# Side-chain swaps in a minibinder against a BadM/Rrf2 family regulator

The binder covers a surface formed by two short helical stretches and a nearby loop of its target, a BadM/Rrf2 family transcriptional regulator from Alphaproteobacteria. This surface mixes small polar residues, nonpolar side chains and arginines.

Target sequence: MSSNNVQFSVAVHIMQVLCVHSDKRVVSSLITESVNTDAGTVRTVLSKLAKAGLVLTTRGRGGSSALARPADQISLLDIYHAVTSQTVFLIHTHPVEQDCIVSTHHKQTLCSVLADCQRTFEASLSDRKLADVVGPMRLGGG

Starting binder, 65 residues: SNEMEELLNKLLKRAREIWEENGGGDYFDVFEEVLDEYPEIDDPDFQNEFYRRAKKLVRELEAQQ

Co-folded model of the target and the binder:
């Protein structure tokens, strides 16, 4: 699929780092080393998280990143919306063949199905909090 | 290439300036601040090479303190 799917996973990873280390100052390079991917991707996703109000960042001497609110008040849907501007599936926009009953009805018939799928997908993410995906990491840590 | 190296050197000069103006700072933040000034540079391979060099530069600057 698209790189947008990878950005969601990267975003959750960044948020997990900030949650696990919430009692200390987190510098950006700690985030980058944990995600272990190209720096441009981390930069893009960090920017999106900050613009969405999920991460507070400061730069320069003494700079740090932190969650903007408690992990149990941040849903996975919040994170998804921060890095995704499109629905999971897009309906093609090729010209309609007016003499074909399938061509003339395709978008209308598929649109309602995909909207229902999108609602169910988003509801699932909304029901899960960042805190829910960090718990095992705290139990295993010293 | 010679054109790639010239651009990298330009960005590294800017990275040093930013680090000095800030009185220090994390090498990833310096990487971000430079690229924010050059939005036309969106090639991932170039960004990764610049990141590697900016990280080395900042570590060397920190060692000189």
């Amino acid at each position: 699929m698209s790189s947008n799917n990878v950005q969601f996973s990267v975003a959750v990873h960044i948020m997990q780092v900030l949650c696990v280390h919430s009692d200390k100052r987190v510098v950006s390079s700690l985030i980058t080393e944990s995600v272990n991917t190209d720096a441009g991707t981390v930069r893009t996703v960090l920017s999106k998280l900050a613009k969405a109000g999920l991460v507070l960042t400061t730069r320069g001497r003494g700079g740090s990143s932190a969650l903007a609110r408690p992990a149990d008040q941040i849903s996975l849907l919040d994170i998804y919306h921060a890095v995704t501007s499109q629905t999971v599936f897009l309906i093609h926009t090729h010209p309609v063949e007016q003499d074909c009953i399938v061509s003339t009805h395709h978008k209308q018939t598929l649109c309602s199905v995909l909207a229902d799928c999108q609602r169910t997908f988003e509801a699932s993410l909304s029901d899960r909090k960042l805190a829910d995906v960090v718990g095992p990491m705290r139990l295993g840590g010293g | 290439s010679n054109e790639m190296e010239e651009l990298l050197n330009k960005l590294l000069k800017r990275a040093r300036e930013i680090w000095e103006e800030n009185g220090g700072g994390d090498y990833f933040d310096v990487f971000e601040e430079v690229l924010d000034e050059y939005p036309e540079i969106d090639d991932p391979d170039f960004q990764n090479e610049f990141y590697r060099r900016a990280k080395k530069l900042v570590r060397e600057l920190e060692a000189q303190q």

Every structure here is a computed model, and every gain, loss or tie in binding is an estimate, with nothing measured. Each variant carries one swap and is compared with the current lead, the best design so far, which is initially the starting binder.

## Where the binder's loop meets helix 2

With glycine in place of Asp26, predicted affinity falls far below that of the current lead. Binder Asp26 sits in the loop just before helix 2, where it rests against target Val27 and Ser29 and hydrogen-bonds to both the side chain and backbone of that serine. Glycine has no side chain to make these bonds, and the variant finds no reliable bound position.

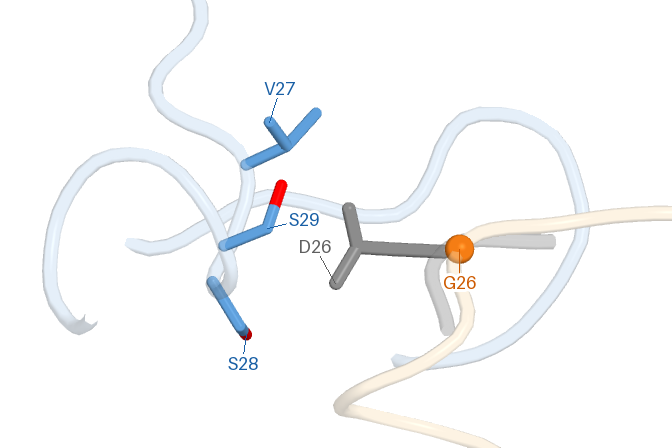
Glycine in place of Asp26, overlaid on the earlier design's pose, with the old side chain gray, the new residue orange and target Val27, Ser28 and Ser29 blue. In every panel, a dashed line is a polar contact in that particular model; the text goes by what most predictions agree on, which may be fewer bonds.

The takeaway for proline in place of Asp26 is that modelled binding deteriorates sharply. No trustworthy complex emerges. Proline stiffens the loop but cannot stand in for the carboxylate at target Ser29, which suggests that rigidity is no substitute for this polar contact.

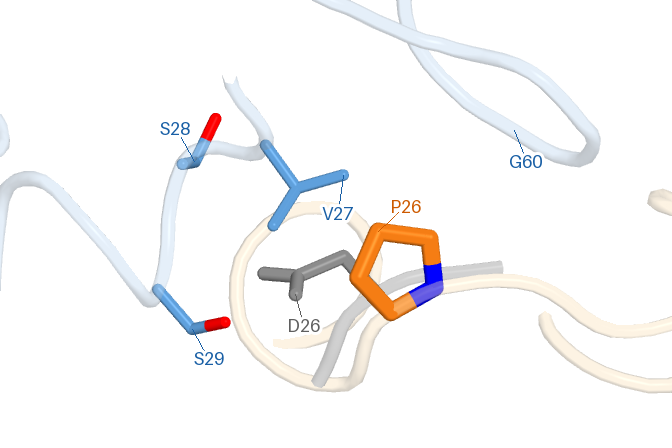
Proline in place of Asp26, overlaid on the earlier design's pose, beside target Val27, Ser28, Ser29 and Gly60.

With leucine in place of Phe28, binding is predicted to be much worse. Binder Phe28, on helix 2, nestles among target Ser28, Thr32, Ala39, Val42 and Arg43. Leucine is also hydrophobic, but the variant cannot be placed with confidence, perhaps because the site needs the reach and flat shape of the ring.

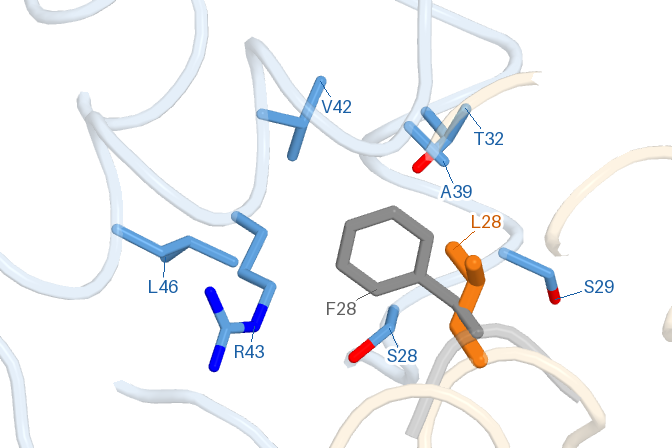
Leucine in place of Phe28, among target Ser28, Ser29, Thr32, Ala39, Val42, Arg43 and Leu46.

The variant with valine in place of Phe28 is computed to be an impaired binder. Its position on the target is likewise uncertain, and the short side chain probably leaves the ring's space underfilled. The loss is milder than with leucine, a difference the contacts do not explain.

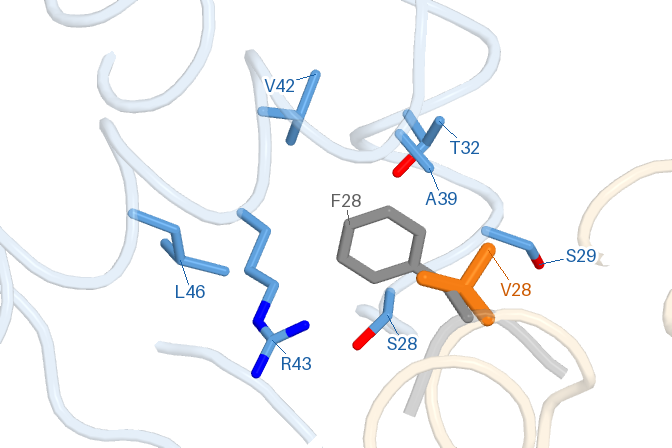
Valine in place of Phe28, with target Ser28, Ser29, Thr32, Ala39, Val42, Arg43 and Leu46.

Predicted affinity is greatly diminished with valine in place of Asp26. Valine could in principle lie against target Val27, but its side chain cannot hydrogen-bond to target Ser29. The model settles on no dependable arrangement.

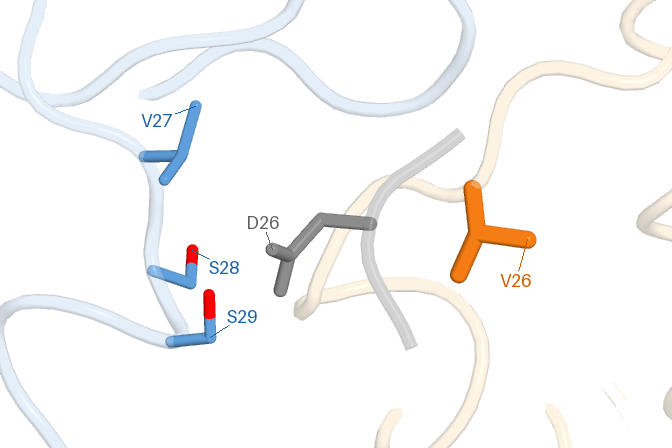
Valine in place of Asp26, overlaid on the earlier design's pose, near target Val27, Ser28 and Ser29.

For tyrosine in place of Phe28, modelled binding deteriorates severely. The ring survives, yet the binder's placement becomes unreliable. The added hydroxyl may be too bulky or too polar for the space near target Val42. Together with leucine and valine, this points to a site closely matched to phenylalanine.

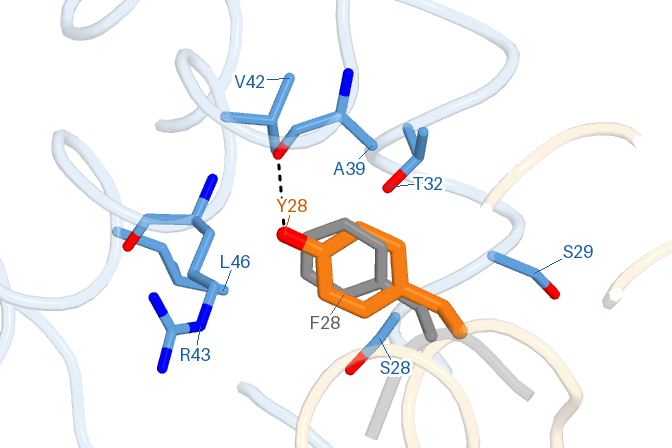
Tyrosine in place of Phe28, among target Ser28, Ser29, Thr32, Ala39, Val42, Arg43 and Leu46.

## Helices 2 and 3 and the adjoining loop

With tyrosine in place of Leu35, binding is expected to be worse. Binder Leu35, farther along helix 2, lies against target Arg43, and tyrosine does the same. Aromatic rings often pair well with arginine, but this one gains no new partner, and the contacts leave the decline unexplained.

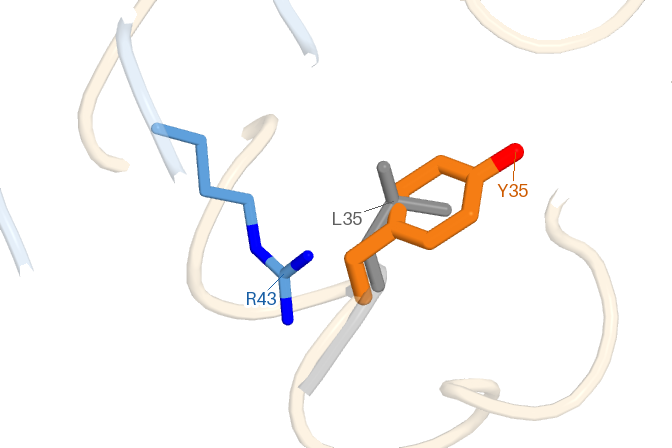
Tyrosine in place of Leu35, beside target Arg43.

Aspartate in place of Glu62 gives an essentially equivalent binder in the prediction. The position lies near the end of binder helix 3, and neither residue makes lasting contact with the target. Shortening an acid away from the interface appears to matter little, and the swap is not carried forward.

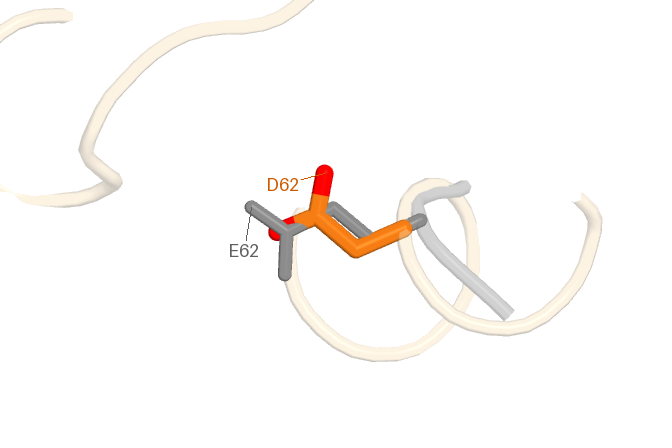
Aspartate in place of Glu62, with no target residue close enough to be drawn.

Computed affinity drops steeply with glutamate in place of Asp26. The charge is preserved, but no convincing complex forms. The extra methylene probably carries the carboxylate past the spot where it can engage both the side chain and backbone of target Ser29, so geometry seems to matter as well as charge.

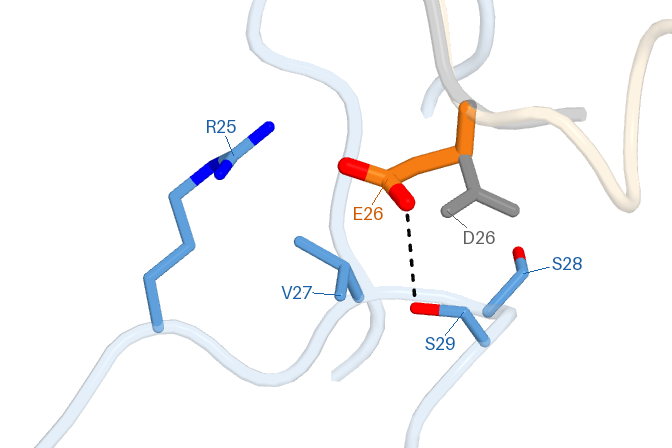
Glutamate in place of Asp26, overlaid on the earlier design's pose, near target Arg25, Val27, Ser28 and Ser29.

The takeaway for isoleucine in place of Tyr51 is a large predicted loss of binding. Binder Tyr51 reaches from helix 3 to target Ala39, and without it the docking is uncertain. Isoleucine may be too short to cover that alanine, or may support the neighboring binder helix less well.

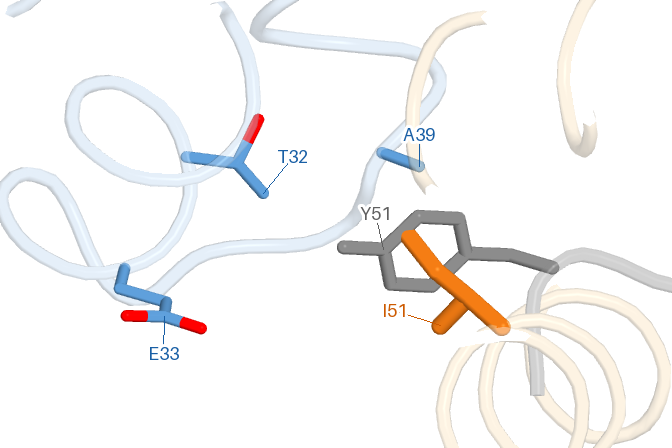
Isoleucine in place of Tyr51, with target Thr32, Glu33 and Ala39.

## Across from the target's Arg59–Arg61 loop

With methionine in place of Gly25, predicted binding is better. Gly25, in the binder's loop, only grazes target Gly60 and Arg61, whereas methionine settles against Gly60. Binder Glu33 also gains a salt bridge with target Arg59. A flexible nonpolar side chain plausibly suits the exposed backbone of a target glycine, filling space that was left open. This variant becomes the current lead.

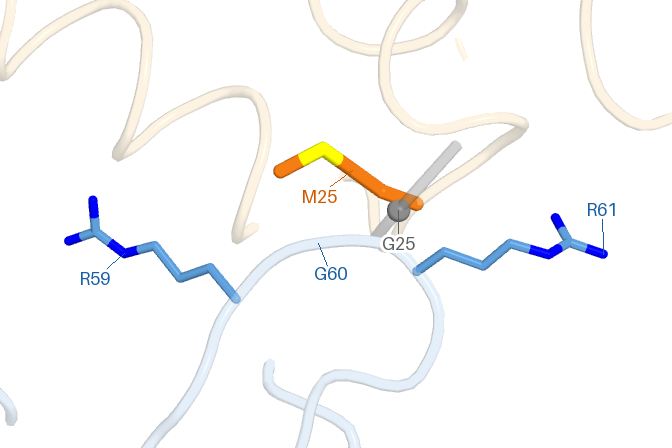
Methionine in place of Gly25, beside target Arg59, Gly60 and Arg61.

The variant with serine in place of Gly23 is modelled as a badly impaired binder. Binder Gly23 hydrogen-bonds through its backbone to target Arg61, while the serine variant has no well-defined bound position. Glycine can adopt backbone angles that strain other residues, and this loop may depend on that freedom.

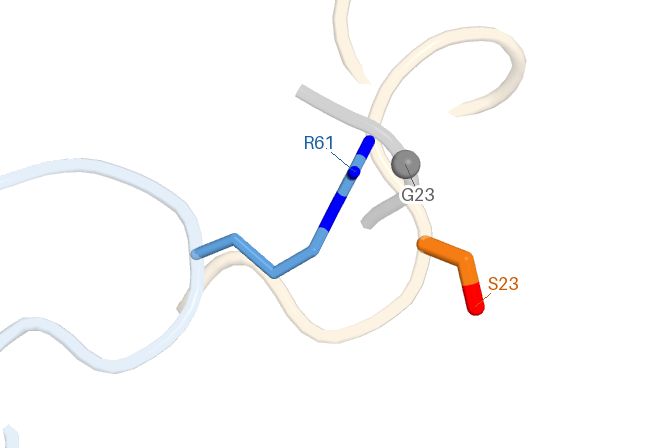
Serine in place of Gly23, near target Arg61.

Predicted affinity falls far short of the current lead with threonine in place of Asp26. In the lead, the aspartate touches target Val27, Ser28 and Ser29 and keeps its hydrogen bonds to Ser29. Threonine offers a hydroxyl, but the resulting complex is doubtful. A neutral, branched side chain apparently cannot reproduce the grip of the short carboxylate.

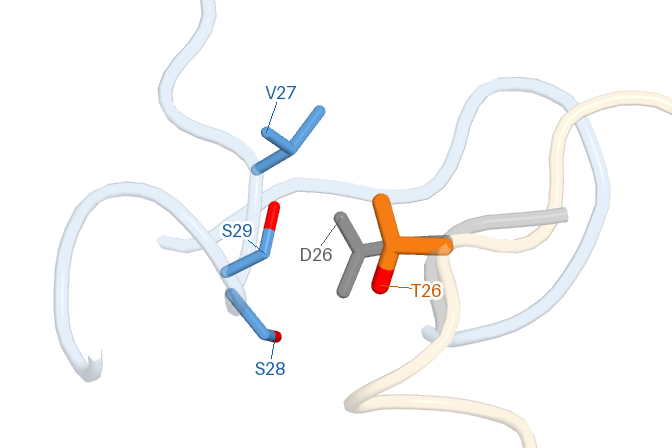
Threonine in place of Asp26, overlaid on the earlier design's pose, near target Val27, Ser28 and Ser29.

For alanine in place of Asp29, computed binding deteriorates greatly. Binder Asp29, on helix 2, hydrogen-bonds to target Ser28 and lies against target Arg59, whereas alanine only brushes Ser28. Binder Asp26 also loses its packing with target Val27 and Ser28, and binder Glu33 loses its salt bridge to Arg59.

New contacts do appear: binder Asn22 meets target Arg61 and bonds to its backbone, and binder Glu33 bonds to the backbone of target Gly60. They do not compensate, which suggests that Asp29 helps hold the surrounding contacts in register.

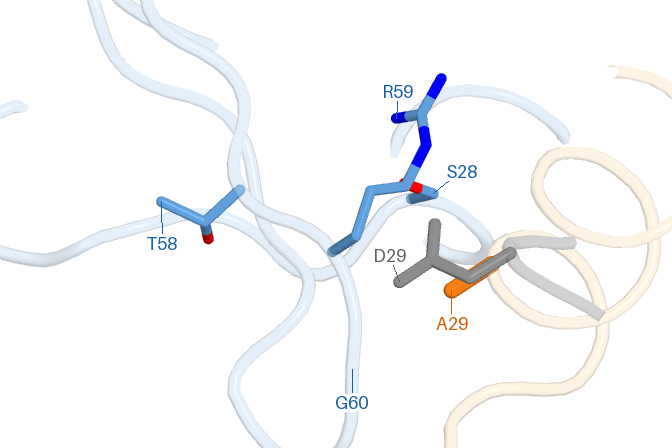
Alanine in place of Asp29, with target Ser28, Thr58, Arg59 and Gly60.

## Facing the target's arginines

With serine in place of Glu32, binding is predicted to be better. Binder Glu32, midway along helix 2, lies against target Arg43 and Arg59 and forms a salt bridge with the latter. Serine keeps only the Arg43 contact. Elsewhere, binder Met25 reaches target Arg59, binder Phe31 meets target Gly40, and binder Asn48 hydrogen-bonds to target Asp38, while binder Asp26 gives up its packing with target Val27 and Ser28.

Binder Glu33 and Asp36 already pair with Arg59, so the lost salt bridge may be dispensable, and a smaller residue may let the surfaces seat more closely. This variant, carrying Met25 and Ser32, becomes the current lead.

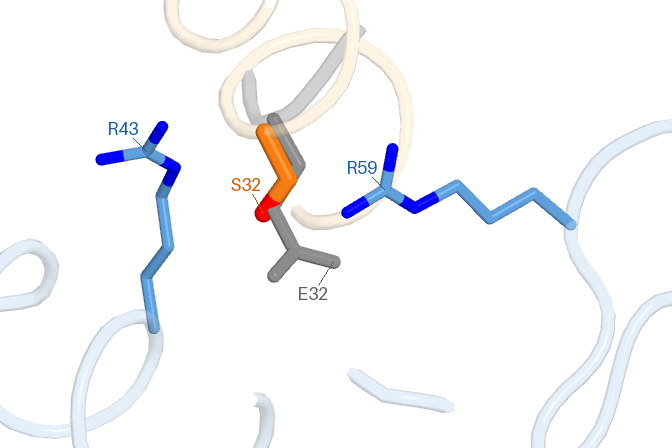
Serine in place of Glu32, with target Arg43 and Arg59.

Tyrosine in place of Gly23 yields an impaired binder in the model. The backbone hydrogen bond to target Arg61 persists, but the ring adds no contact and binder Phe31 loses touch with target Gly40. As with serine, a side chain may strain the loop, although the contacts do not show why the bulkier residue costs less.

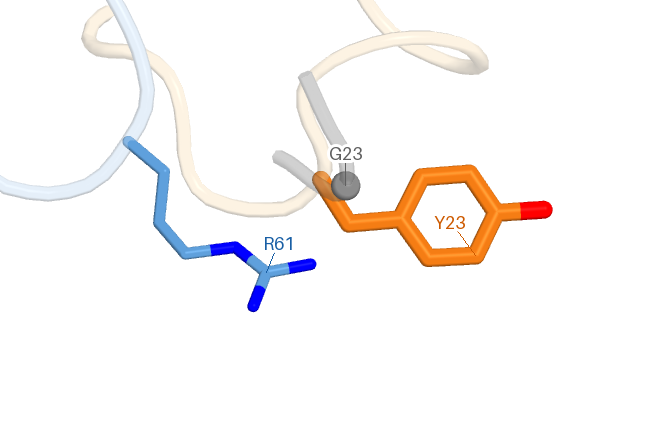
Tyrosine in place of Gly23, near target Arg61.

Predicted affinity is roughly retained with aspartate in place of Glu33. The shorter acid on binder helix 2 keeps the salt bridge to target Arg59, though binder Met25 no longer touches that arginine. Charge seems more important than length here, perhaps because arginine is flexible enough to adjust. The current lead is unchanged.

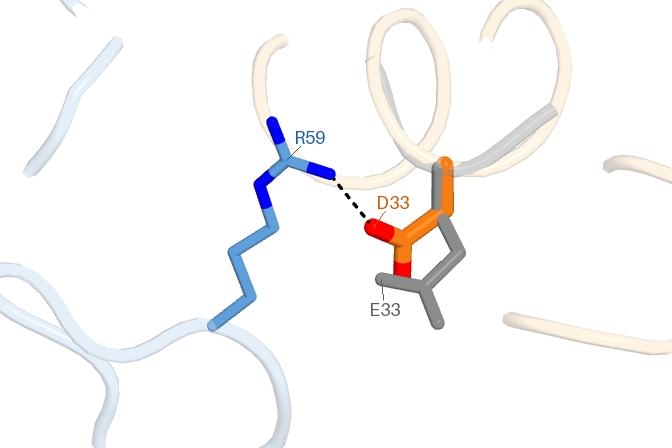
Aspartate in place of Glu33, beside target Arg59.

## The whole interface

The best design carries methionine in place of Gly25 and serine in place of Glu32. It is predicted to bind far better than the starting binder, and its interface is modelled with confidence.

Final binder: SNEMEELLNKLLKRAREIWEENGGMDYFDVFSEVLDEYPEIDDPDFQNEFYRRAKKLVRELEAQQ

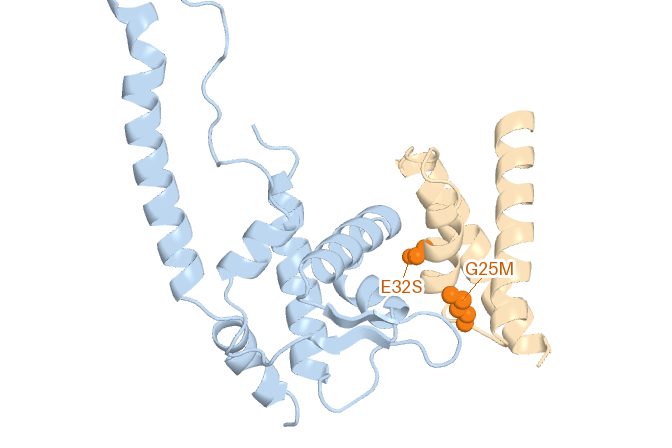
The final complex, with the target pale blue, the binder pale orange and the side chains that differ from the start as orange spheres.

## What the target wants from a binder

The predictions favor a short carboxylate at binder position 26 for target Ser29, and an aspartate at 29 for target Ser28. Position 28 calls for phenylalanine, seated among target Thr32, Ala39, Val42 and Arg43. Binder Tyr51 is also worth keeping: it covers target Ala39 and, in the final model, hydrogen-bonds to target Thr32.

Opposite the target's loop, the models prefer glycine at binder position 23 and methionine at 25. Near the target's arginines, they favor a small serine at 32, accept either acid at 33, and prefer leucine to tyrosine at 35. Binder Asp36 pairs with both Arg43 and Arg59, but no variant tests its importance.

The predictions argue against even conservative replacements for binder Asp26 and Phe28, against trimming Asp29 or Tyr51, and against adding a side chain at Gly23. They also caution against keeping an acid merely because it makes a salt bridge, since the overall fit can be better without it.